User: The target is the Rhodobacterales blue-light sensor BLUF: MSELMTISYRSLARLREPSSQLQAILEESRQRNDELGVTGILLFDGTYFMQTIEGPVEATASVFARIVEDGRHDDVVPFGVAKIAKRAFPDWTMELIGPEVTADIVPDMEEFDFTDRRLRLVHKAVKKIAA

The starting nanobody, numbered sequentially, is: QVQLVESGGGLVQAGGSLRLSCAASGRTSSIKLMGWFRQAPGKEREFVAAIIWNGDRTYYADSVKGRFTISRDNAKNTVYLQMNSLKPEDTAVYYCAAMLSISSVSNEKDYQYWGQGTQVTVSS

Co-folded model of the target and the binder:
């Protein structure tokens, strides 16, 4: 069985037309992730993205490399990089959480504390809300 | 493949109450969020309230906070809008809408399915 990994990041969004660009990001991510066995969540608070992806080590690293080069954001700060035994989001090729709900979950996105504990609380909240 | 049917609209005097219902049918397991919008004559359609399908989180337009309550009954695939302390400016056609993701709750372009609307008229 392939080893699994997780990667999270925060980035500064560069969207001029957020509604249409978020839909495009979601569609592209779902297709790519489905093909590669990657799952995850994407949060957007109106200014910043926070995303977690998970899957086989090579596939997840490949997806993250594409994410870093994507022109729809910059200032990508990775965190929470680890090998994992079990996925947090096994059924979601990508779930988008938009500005109002993201503000409820991560009101401190700009000053986010990149600890494992804080990330786990974010993941728990997303699972409860989007399940 | 989701159908939404609103009911409960009508004529009510200012200060009165109405409860709107929105019954969802079809592929309802894909619904992540349900919302209410309204459109008064000569005005743009505006956000009223939204509820996350599998949670307790709710969102309201400032103009209705404290007066309107959105709730759900997932066993019946139905969302309700309890409208209290109604004012003449609440007069509008009220639309139910469903979102298959959780993006911007107040942006009508993010909702994929819409009902045909129910008229609410508040007389002075």
């Amino acid at each position: 069985m392939s080893e699994l990994m997780t990667i999270s990041y925060r980035s500064l969004a560069r969207l001029r037309e957020p509604s249409s660009q978020l839909q495009a990001i979601l569609e592209e991510s779902r297709q790519r992730n489905d093909e590669l066995g990657v799952t995850g969540i994407l949060l957007f608070d109106g200014t910043y993205f926070m995303q977690t992806i998970e899957g086989p080590v090579e596939a997840t690293a490949s997806v993250f490399a594409r994410i870093v080069e994507d022109g729809r954001h910059d200032d990508v700060v990775p965190f929470g990089v680890a090998k994992i035994a079990k996925r947090a989001f096994p059924d979601w090729t990508m779930e988008l959480i938009g500005p109002e709900v993201t503000a409820d979950i991560v009101p401190d996105m700009e000053e986010f504390d990149f600890t494992d504990r804080r990330l786990r609380l974010v993941h728990k909240a997303v699972k409860k809300i989007a399940a | 493949q989701v159908q939404l049917v609103e009911s409960g609209g009508g004529l009510v005097q200012a200060g009165g109450s109405l409860r709107l219902s929105c019954a969802a049918s079809g592929r309802t397991s894909s619904i992540k969020l349900m919302g209410w919008f309204r459109q008064a004559p000569g005005k743009e359609r505006e956000f009223v309230a939204a509820i996350i399908w599998n949670g307790d989180r709710t969102y309201y337009a400032d103009s209705v906070k404290g007066r309107f309550t959105i709730s759900r009954d997932n066993a019946k695939n139905t969302v309700y809008l309890q409208m209290n302390s109604l004012k003449p400016e609440d007069t509008a056609v009220y639309y139910c809408a469903a979102m298959l993701s959780i993006s911007s709750v107040s942006n009508e372009k993010d909702y994929q399915y819409w009902g045909q609307g129910t008229q609410v008229t508040v007389s002075s």

Where do they meet?

Advisor: The binder's three CDR loops meet the target's strand and helix from Leu96 to Asp104, its C-terminal Ile129 to Ala131, and Ser19. All structures and outcomes here are computed, not measured.

User: The first trial mutates arginine 57 to lysine and tyrosine 59 to aspartate in CDR2, and serine 103 to glutamate in CDR3. This would impair recognition. True?

Advisor: True, predicted recognition is severely impaired. The binder's Arg57 and Tyr59 originally engage target Asp104, and Ser103 touches Leu96. The variant has no reliable pose, and no mutation can be singled out.

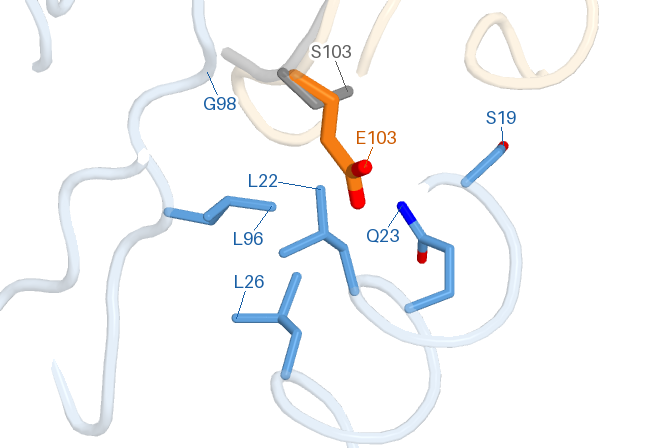
Serine 103 to glutamate, overlaid on the parent's pose near target Leu96 and Gly98, with the old side chain gray, the new orange and target residues blue. Only one of the repeated predictions is pictured each time, with dashes for its possible hydrogen bonds; the text follows the consensus of the predictions, so the two can differ.

User: Does arginine 57 to methionine alone make a better or worse binder?

Advisor: A better one, as modelled, and it becomes the parent. Arginine's salt bridge to target Asp104 and packing on Ile129 give way to packing on Asp104. A neutral chain may be easier to bury here.

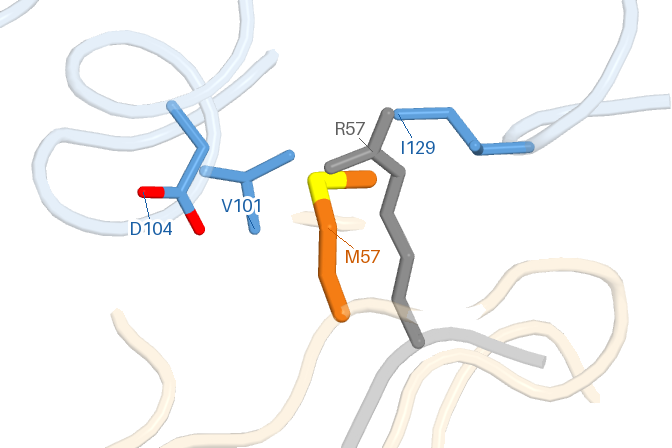
Arginine 57 to methionine, with target Val101, Asp104 and Ile129.

User: Claim: serine 103 to tyrosine beats the parent. Agree?

Advisor: Disagree; predicted binding is much worse. Tyrosine packs against target Leu22, Leu96 and Gly98, where serine makes only glancing contact. However, binder Tyr59 loses packing on Glu100 and Ile102 on Val101, suggesting that the ring displaces its neighbors.

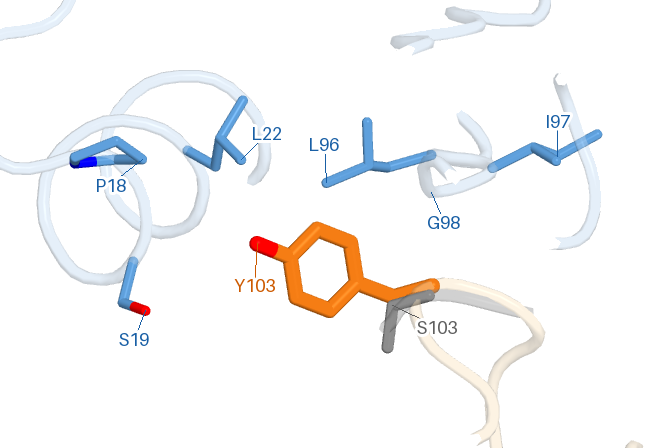
Serine 103 to tyrosine, with target Leu22, Leu96 and Gly98.

User: Would lysine 32 to arginine in CDR1, tyrosine 59 to methionine and isoleucine 102 to valine in CDR3 together bind weaker or stronger?

Advisor: Far weaker, by prediction. In the parent, Lys32 holds the target's C-terminus, while Tyr59 and Ile102 pack on its Val101. No dependable pose emerges to show which mutation matters.

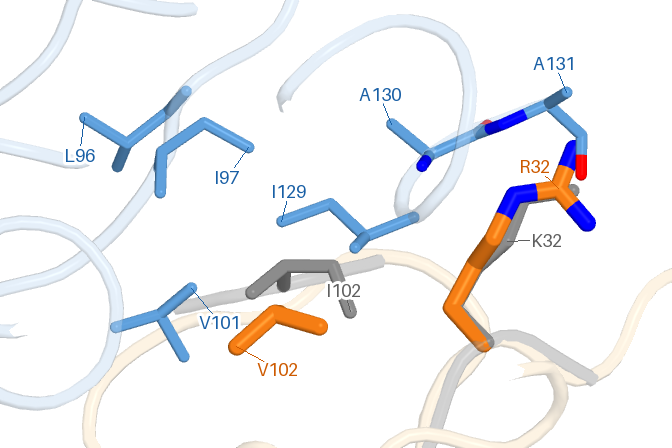
Isoleucine 102 to valine and lysine 32 to arginine, overlaid on the parent's pose near target Ile97, Val101 and Ala130.

User: Does asparagine 54 to aspartate, in CDR2, compromise recognition?

Advisor: Yes, badly in the model, leaving no credible pose. Asparagine only grazes target Lys128 and Ala131, but an acid might be repelled by the chain's terminal carboxylate.

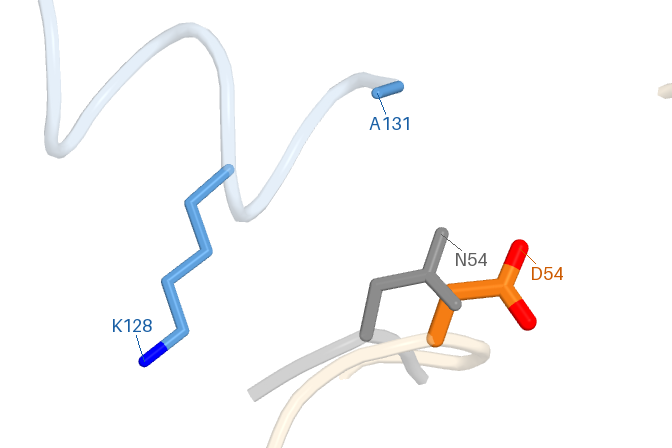
Asparagine 54 to aspartate, with target Lys128 and Ala131.

User: Methionine 57 to lysine would impair recognition. True?

Advisor: True, predicted recognition declines. Lysine keeps the packing on target Asp104 and adds a salt bridge. As with arginine, that pairing may not repay the cost of shielding a charge from water.

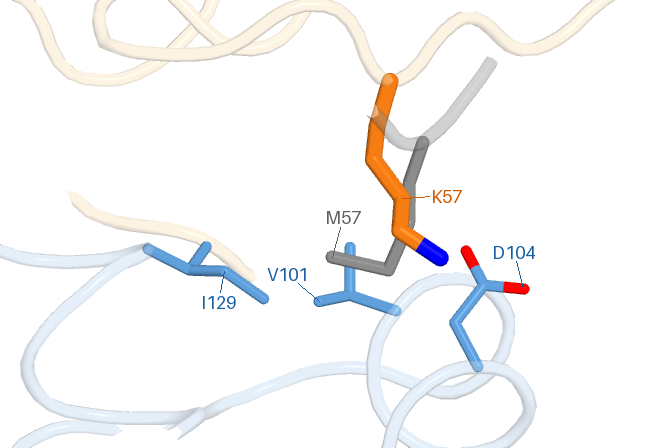
Methionine 57 to lysine, with target Val101, Asp104 and Ile129.

User: Is serine 103 to glycine better or worse?

Advisor: Better, by prediction, so this is the new parent. Like serine, glycine only brushes the target, but binder Ser104 gains contacts with Pro99 and Glu100, and Asp110 hydrogen-bonds to Ser19, although Lys32 loses its bond to Ala131. Removing the side chain probably lets CDR3 settle.

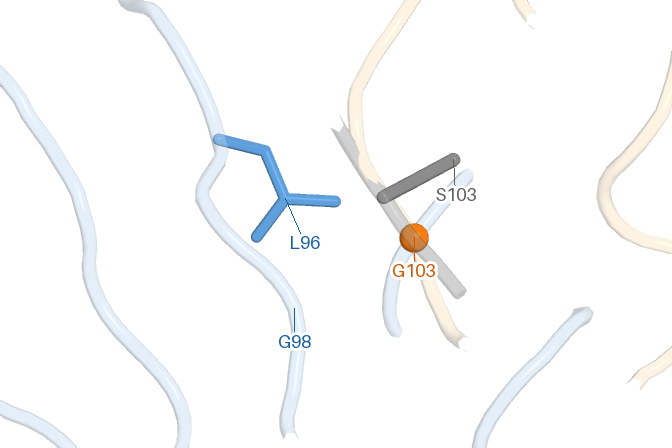
Serine 103 to glycine, with target Leu96 and Gly98.

User: Claim: leucine 33 to alanine in CDR1, with serine 101 to threonine and lysine 109 to arginine in CDR3, beats the parent. Agree?

Advisor: Agree, it is expected to bind better, and all three carry forward. Thr101 packs on target Leu26 and Leu96, and Arg109 forms a salt bridge with Glu17, where their predecessors scarcely reach the target. Position 33 makes no lasting contact either way. The credit cannot be divided.

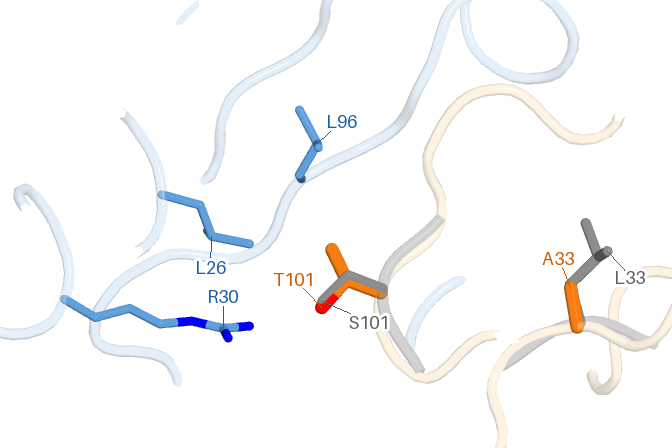
Serine 101 to threonine and leucine 33 to alanine, with target Leu26, Arg30 and Leu96.

User: Would asparagine 54 to serine bind weaker or stronger?

Advisor: Probably neither; predictions are roughly equal, so the parent stays. Serine preserves both the packing on target Ile129 and the hydrogen bond to Ala131's backbone.

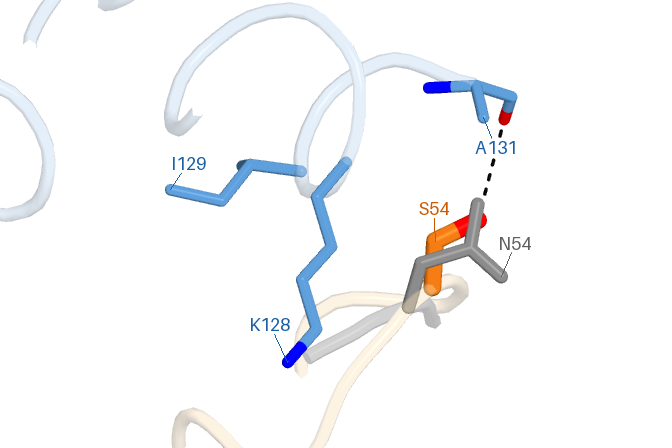
Asparagine 54 to serine, with target Ile129 and Ala131.

User: Does lysine 32 to asparagine compromise recognition?

Advisor: Yes, predicted recognition drops sharply. Lysine packs on target Ala130 and bonds to its backbone. Asparagine bonds to Ala131 instead, while binder Asn54 loses its bond there and Ile102 leaves Ile129. Lysine's reach and charge may both suit the target's C-terminus.

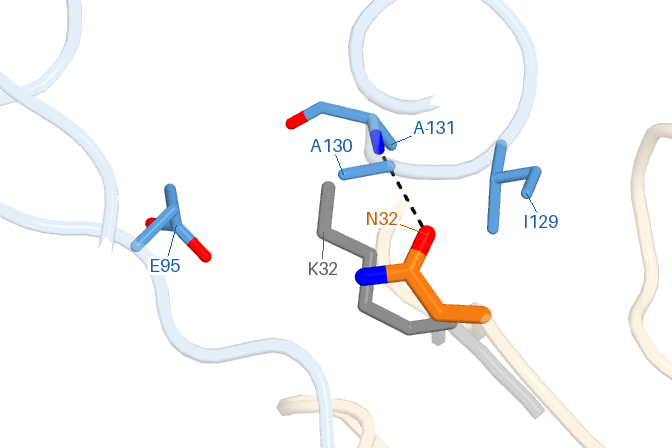
Lysine 32 to asparagine, with target Ile129, Ala130 and Ala131.

User: Methionine 57 to arginine, glycine 103 to serine and, also in CDR3, valine 105 to tyrosine would impair recognition. True?

Advisor: True, and heavily in the model. Arg57 regains the salt bridge to target Asp104 but loses Val101, which Tyr105 now touches, and Ser103 remains marginal. Two favorable mutations are undone, so tyrosine's own effect is unclear.

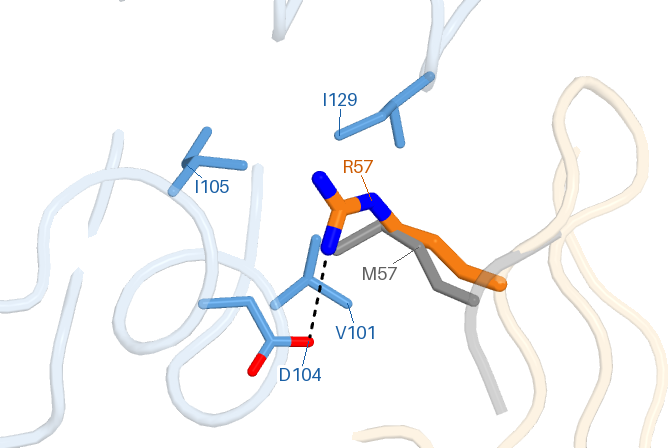
Methionine 57 to arginine, with target Val101, Asp104 and Ile129.

User: Within CDR3, are isoleucine 102 to leucine, valine 105 to tyrosine and serine 106 to arginine together better or worse?

Advisor: Much worse, as computed. Leu102 keeps target Ile97 and Gly98 but loses Val101 and Ile129. Tyr105 retains valine's contacts with Glu100, whereas Arg106 gives up serine's hydrogen bonds to it. Either loss could contribute.

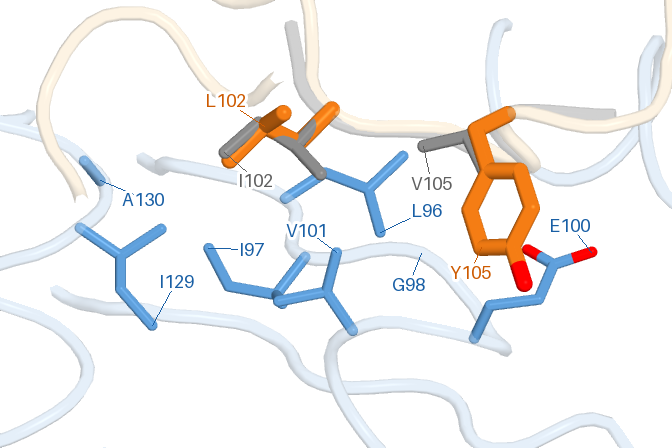
Isoleucine 102 to leucine and valine 105 to tyrosine, with target Ile97, Glu100, Val101 and Ile129.

User: Claim: asparagine 54 to lysine beats the parent. Agree?

Advisor: Disagree; predicted binding is about equal, and the parent stays. Lysine keeps target Ile129 and trades the hydrogen bond to Ala131 for packing, so that bond seems dispensable.

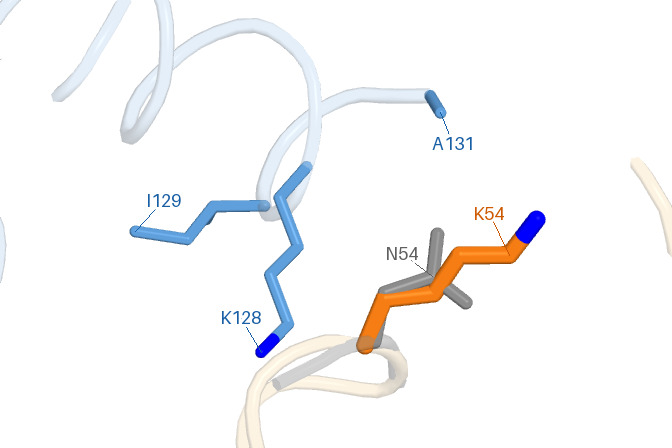
Asparagine 54 to lysine, with target Ile129 and Ala131.

User: Would valine 105 to histidine bind weaker or stronger?

Advisor: Much weaker, the model suggests. Histidine still packs on target Glu100, but the backbone hydrogen bonds to it from binder positions 105 and 106 disappear. Compact, branched valine may keep this loop in shape.

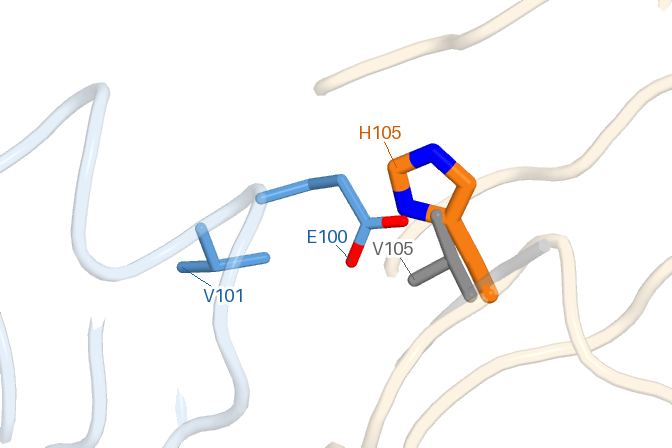
Valine 105 to histidine, with target Glu100 and Val101.

User: Does lysine 32 to glutamate compromise recognition?

Advisor: Yes, predicted recognition suffers greatly, with no trustworthy pose. An acid cannot donate lysine's hydrogen bond to target Ala130's backbone, and may repel the nearby C-terminus.

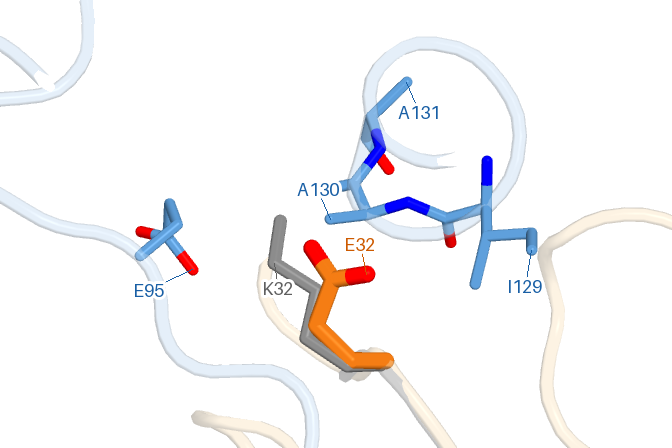
Lysine 32 to glutamate, overlaid on the parent's pose near target Glu95, Ala130 and Ala131.

User: Which design is best overall?

Advisor: The parent carrying Ala33, Met57, Thr101, Gly103 and Arg109, predicted to bind far better than the start: QVQLVESGGGLVQAGGSLRLSCAASGRTSSIKAMGWFRQAPGKEREFVAAIIWNGDMTYYADSVKGRFTISRDNAKNTVYLQMNSLKPEDTAVYYCAAMLTIGSVSNERDYQYWGQGTQVTVSS

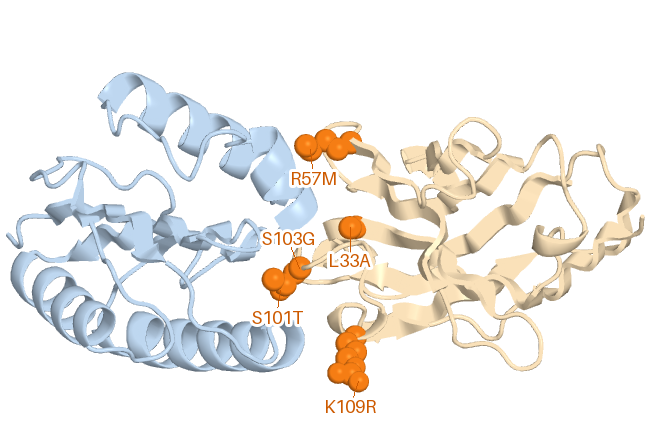
The final complex, with the target pale blue, the binder pale orange and mutated side chains as orange spheres.

User: What does this target want from a binder?

Advisor: The predictions favor binder Lys32 at the target's C-terminus, neutral Met57 against Val101, Asp104 and Ile129, glycine at 103, and compact Val105 beside Glu100. Position 54 accepts asparagine, serine or lysine.

The modelled interface also rests on binder Tyr59's ring along the helix, Ile102's hydrophobic packing, and hydrogen bonds from Ser104 and Ser106 to target Glu100 and from Asn107 and Asp110 to Ser19. Thr101 and Arg109 extend it. None of these is tested alone.

The predictions disfavor acids at binder positions 32 and 54, asparagine at 32, positive charge at 57, and rings at 103 or 105.